# Designing a minibinder for a Lachnospiraceae carrier domain protein

The target is a carrier domain-containing protein from unclassified Lachnospiraceae.

Target sequence: MSEGYAMESIIEEICQMLGKDFNVKDEITEDKQKLPLTSFFFGLNAAQLYQLLMAVEEKYNIYFAVSEIEKNGFGTVEEIARLVHLNL

Starting binder: VSRLLDFMRAAIRVIRLVPPARGRRITREDARELSRISRAIARLDASDVDDEELEAEVRELRKALRRLFRKYGTDDAREVQAAAREELQ

Predicted structure:
Amino acid sequence: MSEGYAMESIIEEICQMLGKDFNVKDEITEDKQKLPLTSFFFGLNAAQLYQLLMAVEEKYNIYFAVSEIEKNGFGTVEEIARLVHLNL
Amino acid sequence: VSRLLDFMRAAIRVIRLVPPARGRRITREDARELSRISRAIARLDASDVDDEELEAEVRELRKALRRLFRKYGTDDAREVQAAAREELQ
Repeated sequence: MSEGYAMESIIEEICQMLGKDFNVKDEITEDKQKLPLTSFFFGLNAAQLYQLLMAVEEKYNIYFAVSEIEKNGFGTVEEIARLVHLNL
Repeated sequence: VSRLLDFMRAAIRVIRLVPPARGRRITREDARELSRISRAIARLDASDVDDEELEAEVRELRKALRRLFRKYGTDDAREVQAAAREELQ
């Protein structure tokens, strides 16, 4: 695993996952990456966020500690990408 | 702490809703396990357990819940969304 795995690549992969597996049909531009995943644009609920958590951990073969989720958040594309980046 | 536990509680609701909507039943053993997980989450949310104990318990609960979600839930995010919508007030 590479510690230098670029944030831009991780963001792109998470957006691809959202489009493919989470029914997000609109293009996720940079400004949308900062929006809550529960916002009208994404429309995810808490169960889907748990499902996304599992999918992300499986994709990157990582585990997010409770403290990391509380400290960094898990509510936006940007926050999730940061969590992934910190754990690679 | 409560955000991750909120996600887990929501996943439990999906597991309870999707099989009946498909005309399927959760086994008695698995239903007891869901109840056990739900009670453990409630306890952790209400307690002042130290961080090390919290991490260990949540890790085990997440493993158990993942197995049940794979067995009874759905990988289809649209179906998860529909089930959660049925729970809304």

All structures and effects described here are computed predictions, scored at the interface rather than measured.

## Helix 1 and its neighbors

Round 1 makes two replacements in the binder: L to F at position 4 and R to E at position 59. L4, in helix 1, rests against target V66 and I69, while R59, in helix 3, lies on target Y63. The variant is predicted to bind far worse, with no reliable docked structure. The ring may crowd the site, but the charge reversal could also be responsible.

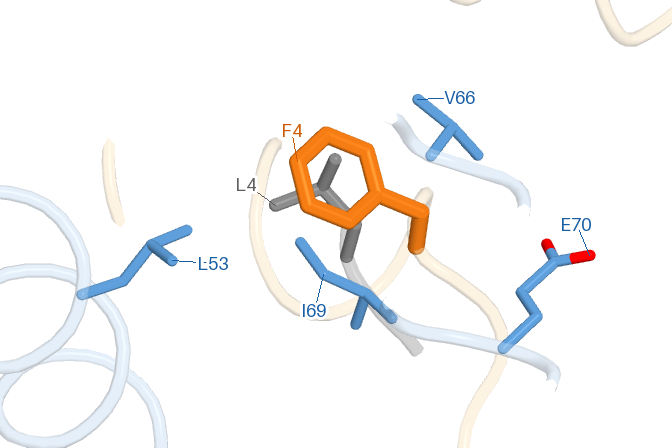
L to F at position 4 near target L53, V66, I69 and E70, with the old side chain gray, the new orange and the target blue. In every panel, a dashed line is a polar contact in that particular model; some don't hold up in repeat predictions, and the text doesn't count them.

Round 2 changes L to I at position 4, again beside target V66 and I69, and Q to K at position 81. Q81, in helix 4, lies against target Q48 and hydrogen-bonds to the target's G43 backbone. The pair is predicted to boost binding and becomes the baseline. Both residues keep their partners, and binder F69 gains contact with target Y50. Similar side chains may refine the fit, though neither earns separate credit.

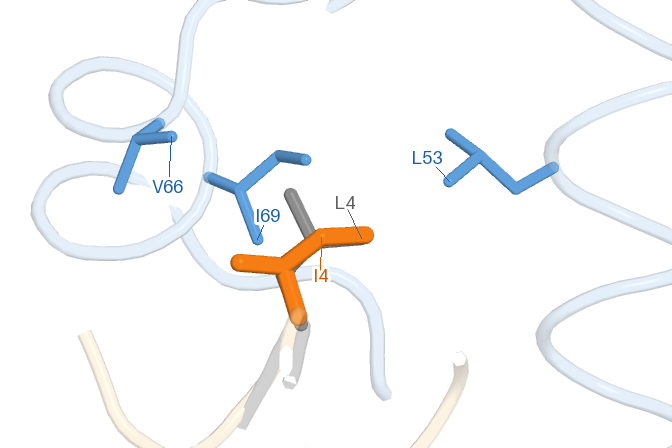
L to I at position 4, with target L53, V66 and I69.

Round 3 combines F to L at position 7, E to I at 55 and D to W at 75. F7 nestles among target A46, L49, Y50 and F74. E55 touches target A65 and V66 and hydrogen-bonds to the V66 and S67 backbone, while D75 makes a backbone hydrogen bond with target Q51. This design is far inferior by the score and cannot be placed confidently. Disturbing such separate parts of the interface together may be too much.

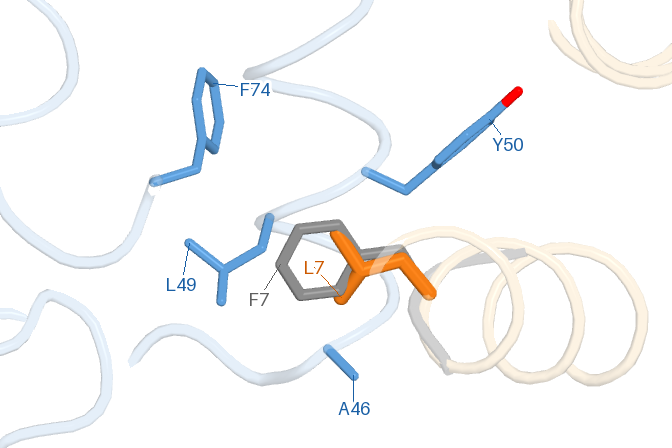
F to L at position 7, with target A46, L49, Y50 and F74.

Round 4 pairs F to L at position 7, in that hydrophobic cluster, with R to E at 25, a loop position without lasting target contact. Predicted binding diminishes. L7 retains target A46, L49 and Y50 but misses F74, and binder F69 loses Y50. Since E25 also stays clear, leucine's shorter reach is the likelier cause.

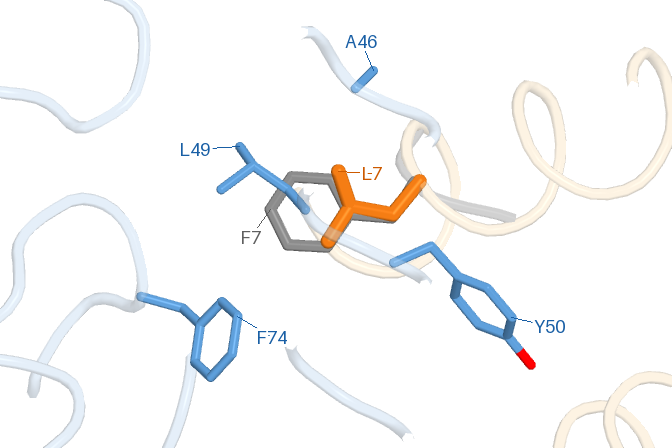
F to L at position 7 amid target A46, L49, Y50 and F74.

Round 5 tries F to L at position 7 alongside S to P at 2, where serine only grazes target E70. The result is inferior by the score. P2 meets target L49, but L7 again misses F74. Binder R3 loses its bond to target E70, and binder R78 leaves target N23, suggesting a small shift in the fit.

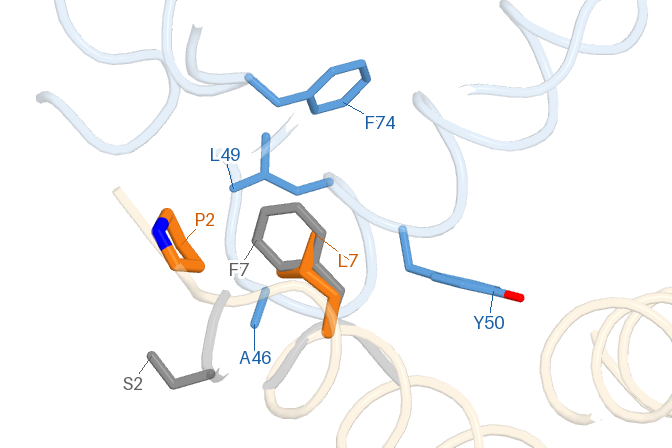
F to L at position 7 and S to P at 2, with target A46, L49, Y50 and F74.

## Helix 3 and the target's E57

Round 6 changes R to K at position 59, R to Y at 62 and L to M at 65. R59 touches target Y63, and L65 touches target Y50. R62 lies along target L53 and Y63, forms a salt bridge with E57 and hydrogen-bonds to the F64 backbone. The variant is predicted to bind much worse. K59 and M65 keep their partners, while Y62 engages target Y50, L53, M54 and E57. Those contacts probably cannot replace the lost salt bridge and F64 bond.

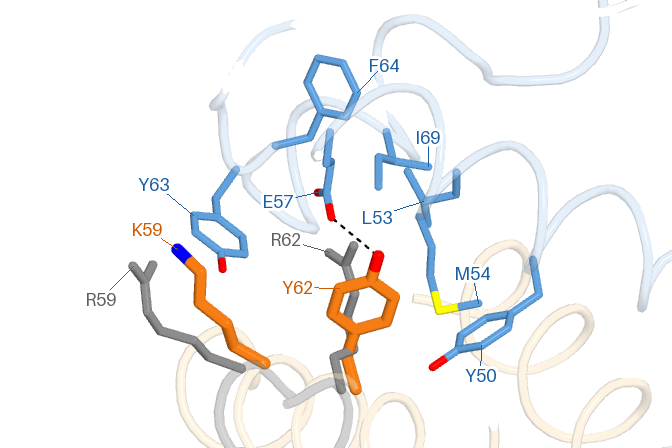
R to Y at position 62 and R to K at 59, with target Y50, E57, Y63 and F64.

Round 7 replaces E with D at position 55, R with I at 59 and R with V at 62, the residues that hold target E57 and the stretch from Y63 to S67. Predicted binding diminishes sharply. D55 keeps the backbone bonds and adds one to target S67, but I59 only brushes target F64, and V62 makes just a backbone bond with target Y50. Short hydrocarbon side chains appear to lack arginine's useful reach and charge.

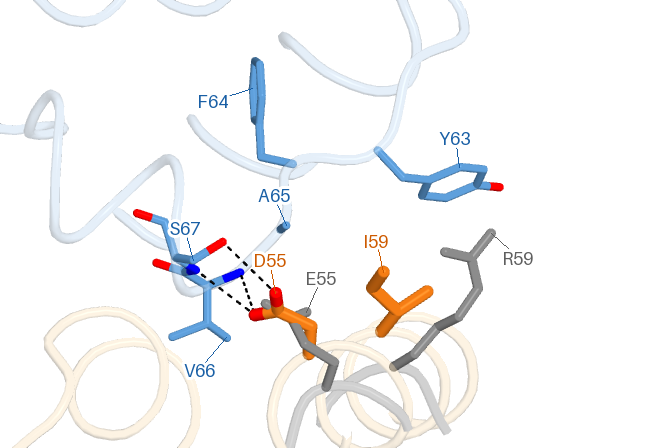
E to D at position 55 and R to I at 59, with target Y63 through S67.

Round 8 makes I to M at position 4, R to S at 62 and R to T at 78. I4 touches target V66 and I69, R62 bridges to target E57, and R78 rests on target N23. The design is far inferior by the score. M4 trades target I69 for L53, T78 hydrogen-bonds to N23, and S62 bonds only to target Y50. Losing arginine's network at 62 is again a plausible cause.

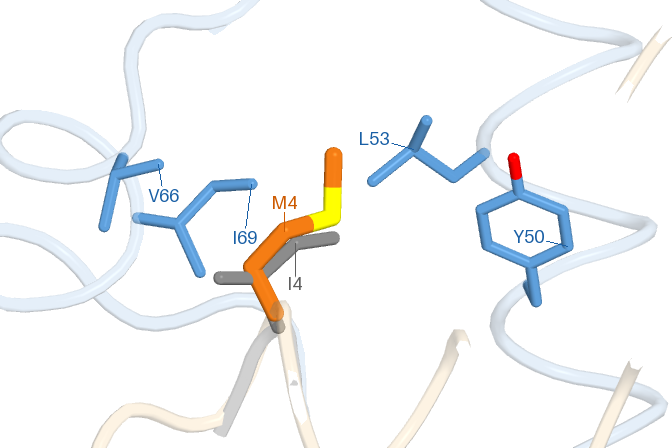
I to M at position 4, with target Y50, L53, V66 and I69.

## The binder's ends and helix 4

Round 9 changes S to P at position 2, A to G at 84 and R to D at 85. S2 skims target E70, A84 skims target N45, and R85 has no consistent partner. Together they are predicted to boost binding, giving a new baseline. P2 settles on target V66, G84 stays marginal, and D85 hydrogen-bonds to N45. Binder K81 adds a backbone bond with N45, and binder V80 reaches target Q51. Helix 4 may be better secured, although the contributions cannot be separated.

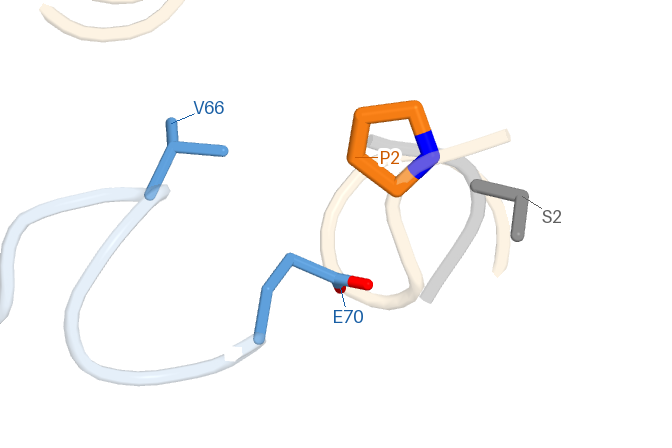
S to P at position 2, with target V66 and E70.

Round 10 introduces I to H at position 4 and A to L at 77. I4 covers target V66 and I69, while A77 sits against target F22 and makes a backbone bond with target Q48. The variant is predicted to bind far worse, and no dependable complex emerges. Polar histidine may suit the hydrophobic patch poorly, or leucine may overfill alanine's space.

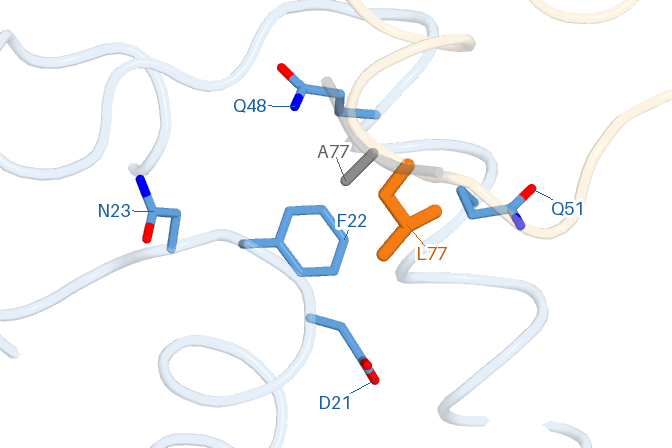
A to L at position 77, with target F22, N23, Q48 and Q51.

## Helix 1 and the target's I69, F74 and A46

Round 11 combines R to L at position 3, F to L at 7 and R to Q at 78. R3 makes a backbone bond with target E70, F7 now touches target L49, Y50 and F74, and R78 lies on target N23. Predicted binding is essentially unchanged. L3 keeps the bond and adds target I69, L7 exchanges F74 for A46, and Q78 scarcely reaches N23. The new packing at 3 may offset the loss at 7.

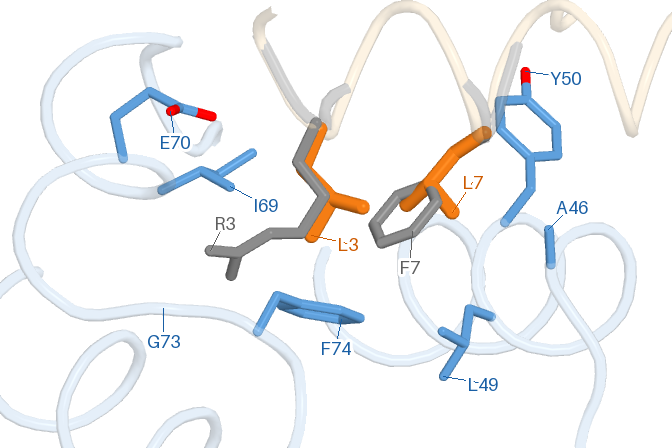
R to L at position 3 and F to L at 7, with target L49, Y50, I69, E70 and F74.

Round 12 takes R to L at position 3, beside target E70, with E to A at 52, which has no regular target contact. The design ties with the baseline by the score, so neither replacement is kept. L3 again adds target I69, and A52 stays clear. The E70 bond survives, presumably because it involves the backbone, but the extra packing brings no evident benefit.

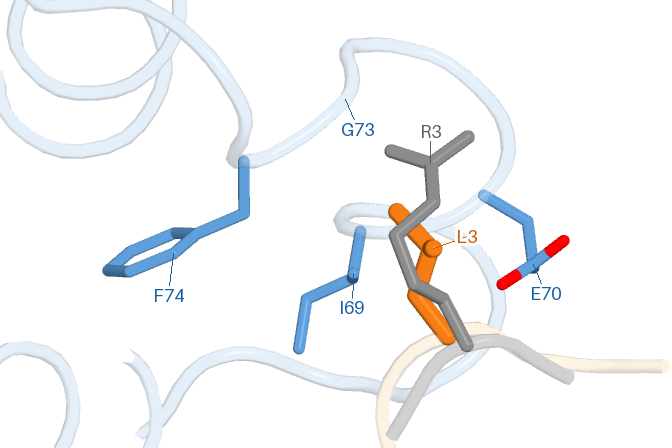
R to L at position 3, with target I69, E70, G73 and F74.

Round 13 changes A to V at position 10, which faces target A46 and A47, and R to A at 78, against target N23. The pair is predicted to diminish binding greatly. V10 keeps its partners and A78 loses N23. Binder M8 and L65 leave target Y50, and binder R62 leaves target L53. Branched valine may wedge the surfaces apart, though the loss at 78 could contribute.

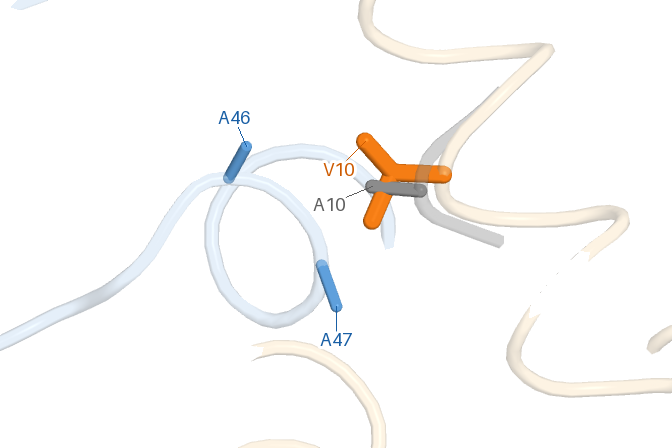
A to V at position 10, with target A46 and A47.

## Around the target's Y50 and V66

Round 14 makes R to K at position 62, the partner of target L53, E57, Y63 and F64, and L to H at 65, on target Y50. The variant is predicted to bind much worse. K62 keeps the salt bridge and Y63 but loses L53 and the F64 bond, while H65 still touches Y50. Charge alone may be insufficient at 62, although histidine's polarity could also hurt.

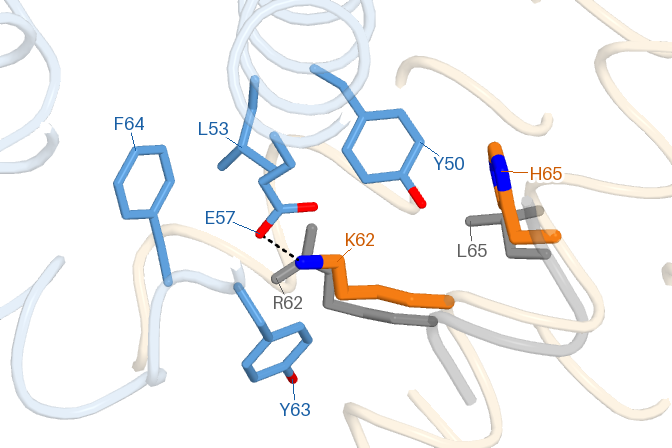
R to K at position 62 and L to H at 65, with target Y50, L53, E57, Y63 and F64.

Round 15 combines F to L at position 7, A to E at 21 and D to Q at 51. F7 contacts target L49, Y50 and F74, whereas the other two have no steady partners. This design is inferior by the score. E21 stays clear, Q51 grazes target V66 and S67, and L7 again swaps F74 for A46. Binder P2, R3 and F69 also lose contacts, consistent with a looser fit around the smaller residue.

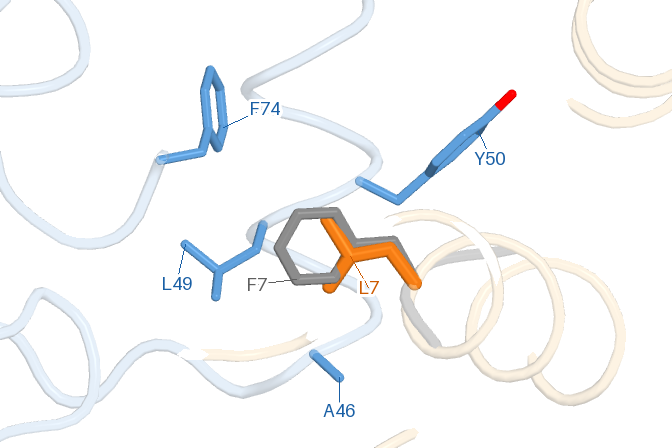
F to L at position 7 beside target A46, L49, Y50 and F74.

Round 16 changes E to H at position 55 and A to V at 77. E55 touches target A65 and V66 and bonds to the V66 backbone; A77 touches target F22 and makes a backbone bond with Q48. Predicted binding diminishes steeply. H55 rests on V66 and S67 and V77 on F22, but both hydrogen bonds vanish, and binder I4 leaves target V66 and I69. Either bulkier residue may displace the binder.

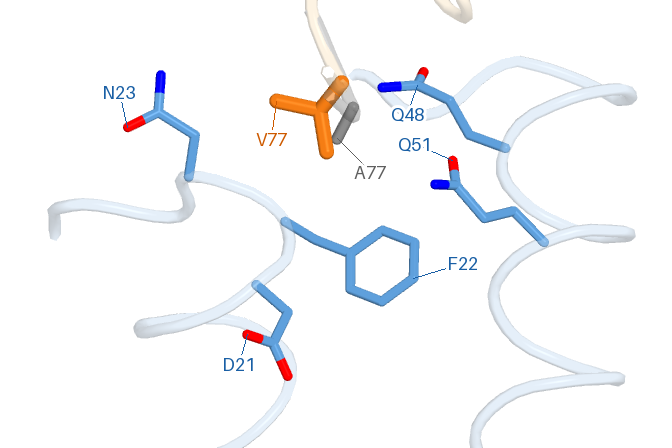
A to V at position 77, with target F22, N23, Q48 and Q51.

## The whole interface

The best design comes from round 9 and is predicted to bind better than the start, with a confidently modelled interface. It carries P2, I4, K81, G84 and D85.

Final binder: VPRILDFMRAAIRVIRLVPPARGRRITREDARELSRISRAIARLDASDVDDEELEAEVRELRKALRRLFRKYGTDDAREVKAAGDEELQ

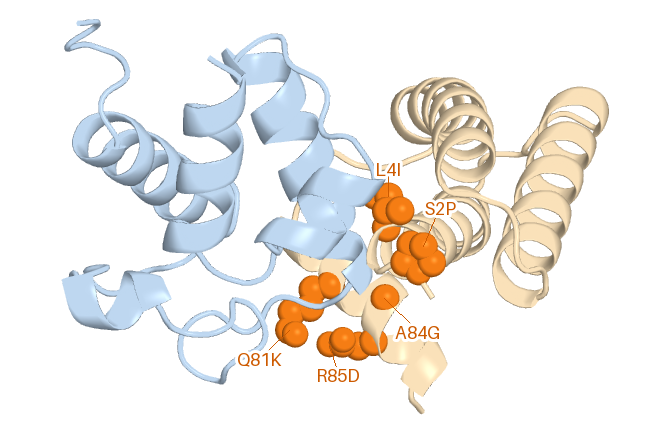
The final complex, with the target pale blue, the binder pale orange and side chains that differ from the start as orange spheres.

The predictions favor hydrophobic coverage of the target: a branched aliphatic residue at binder position 4 for V66 and I69, phenylalanine at 7 to reach F74, and binder M8, L65 and F69 around target Y50. They favor arginine at 62, which combines charge, packing and hydrogen bonding, supported by binder R59 on target Y63 and binder E55 at the target's V66 backbone. In helix 4, they favor polar residues at 81 and 85 facing target G43, N45 and Q48.

Because replacements come in groups, the cautions are inferences. The predictions argue against rings at position 4, replacing R62, losing the acid at 55, and enlarging the alanines at 10 and 77.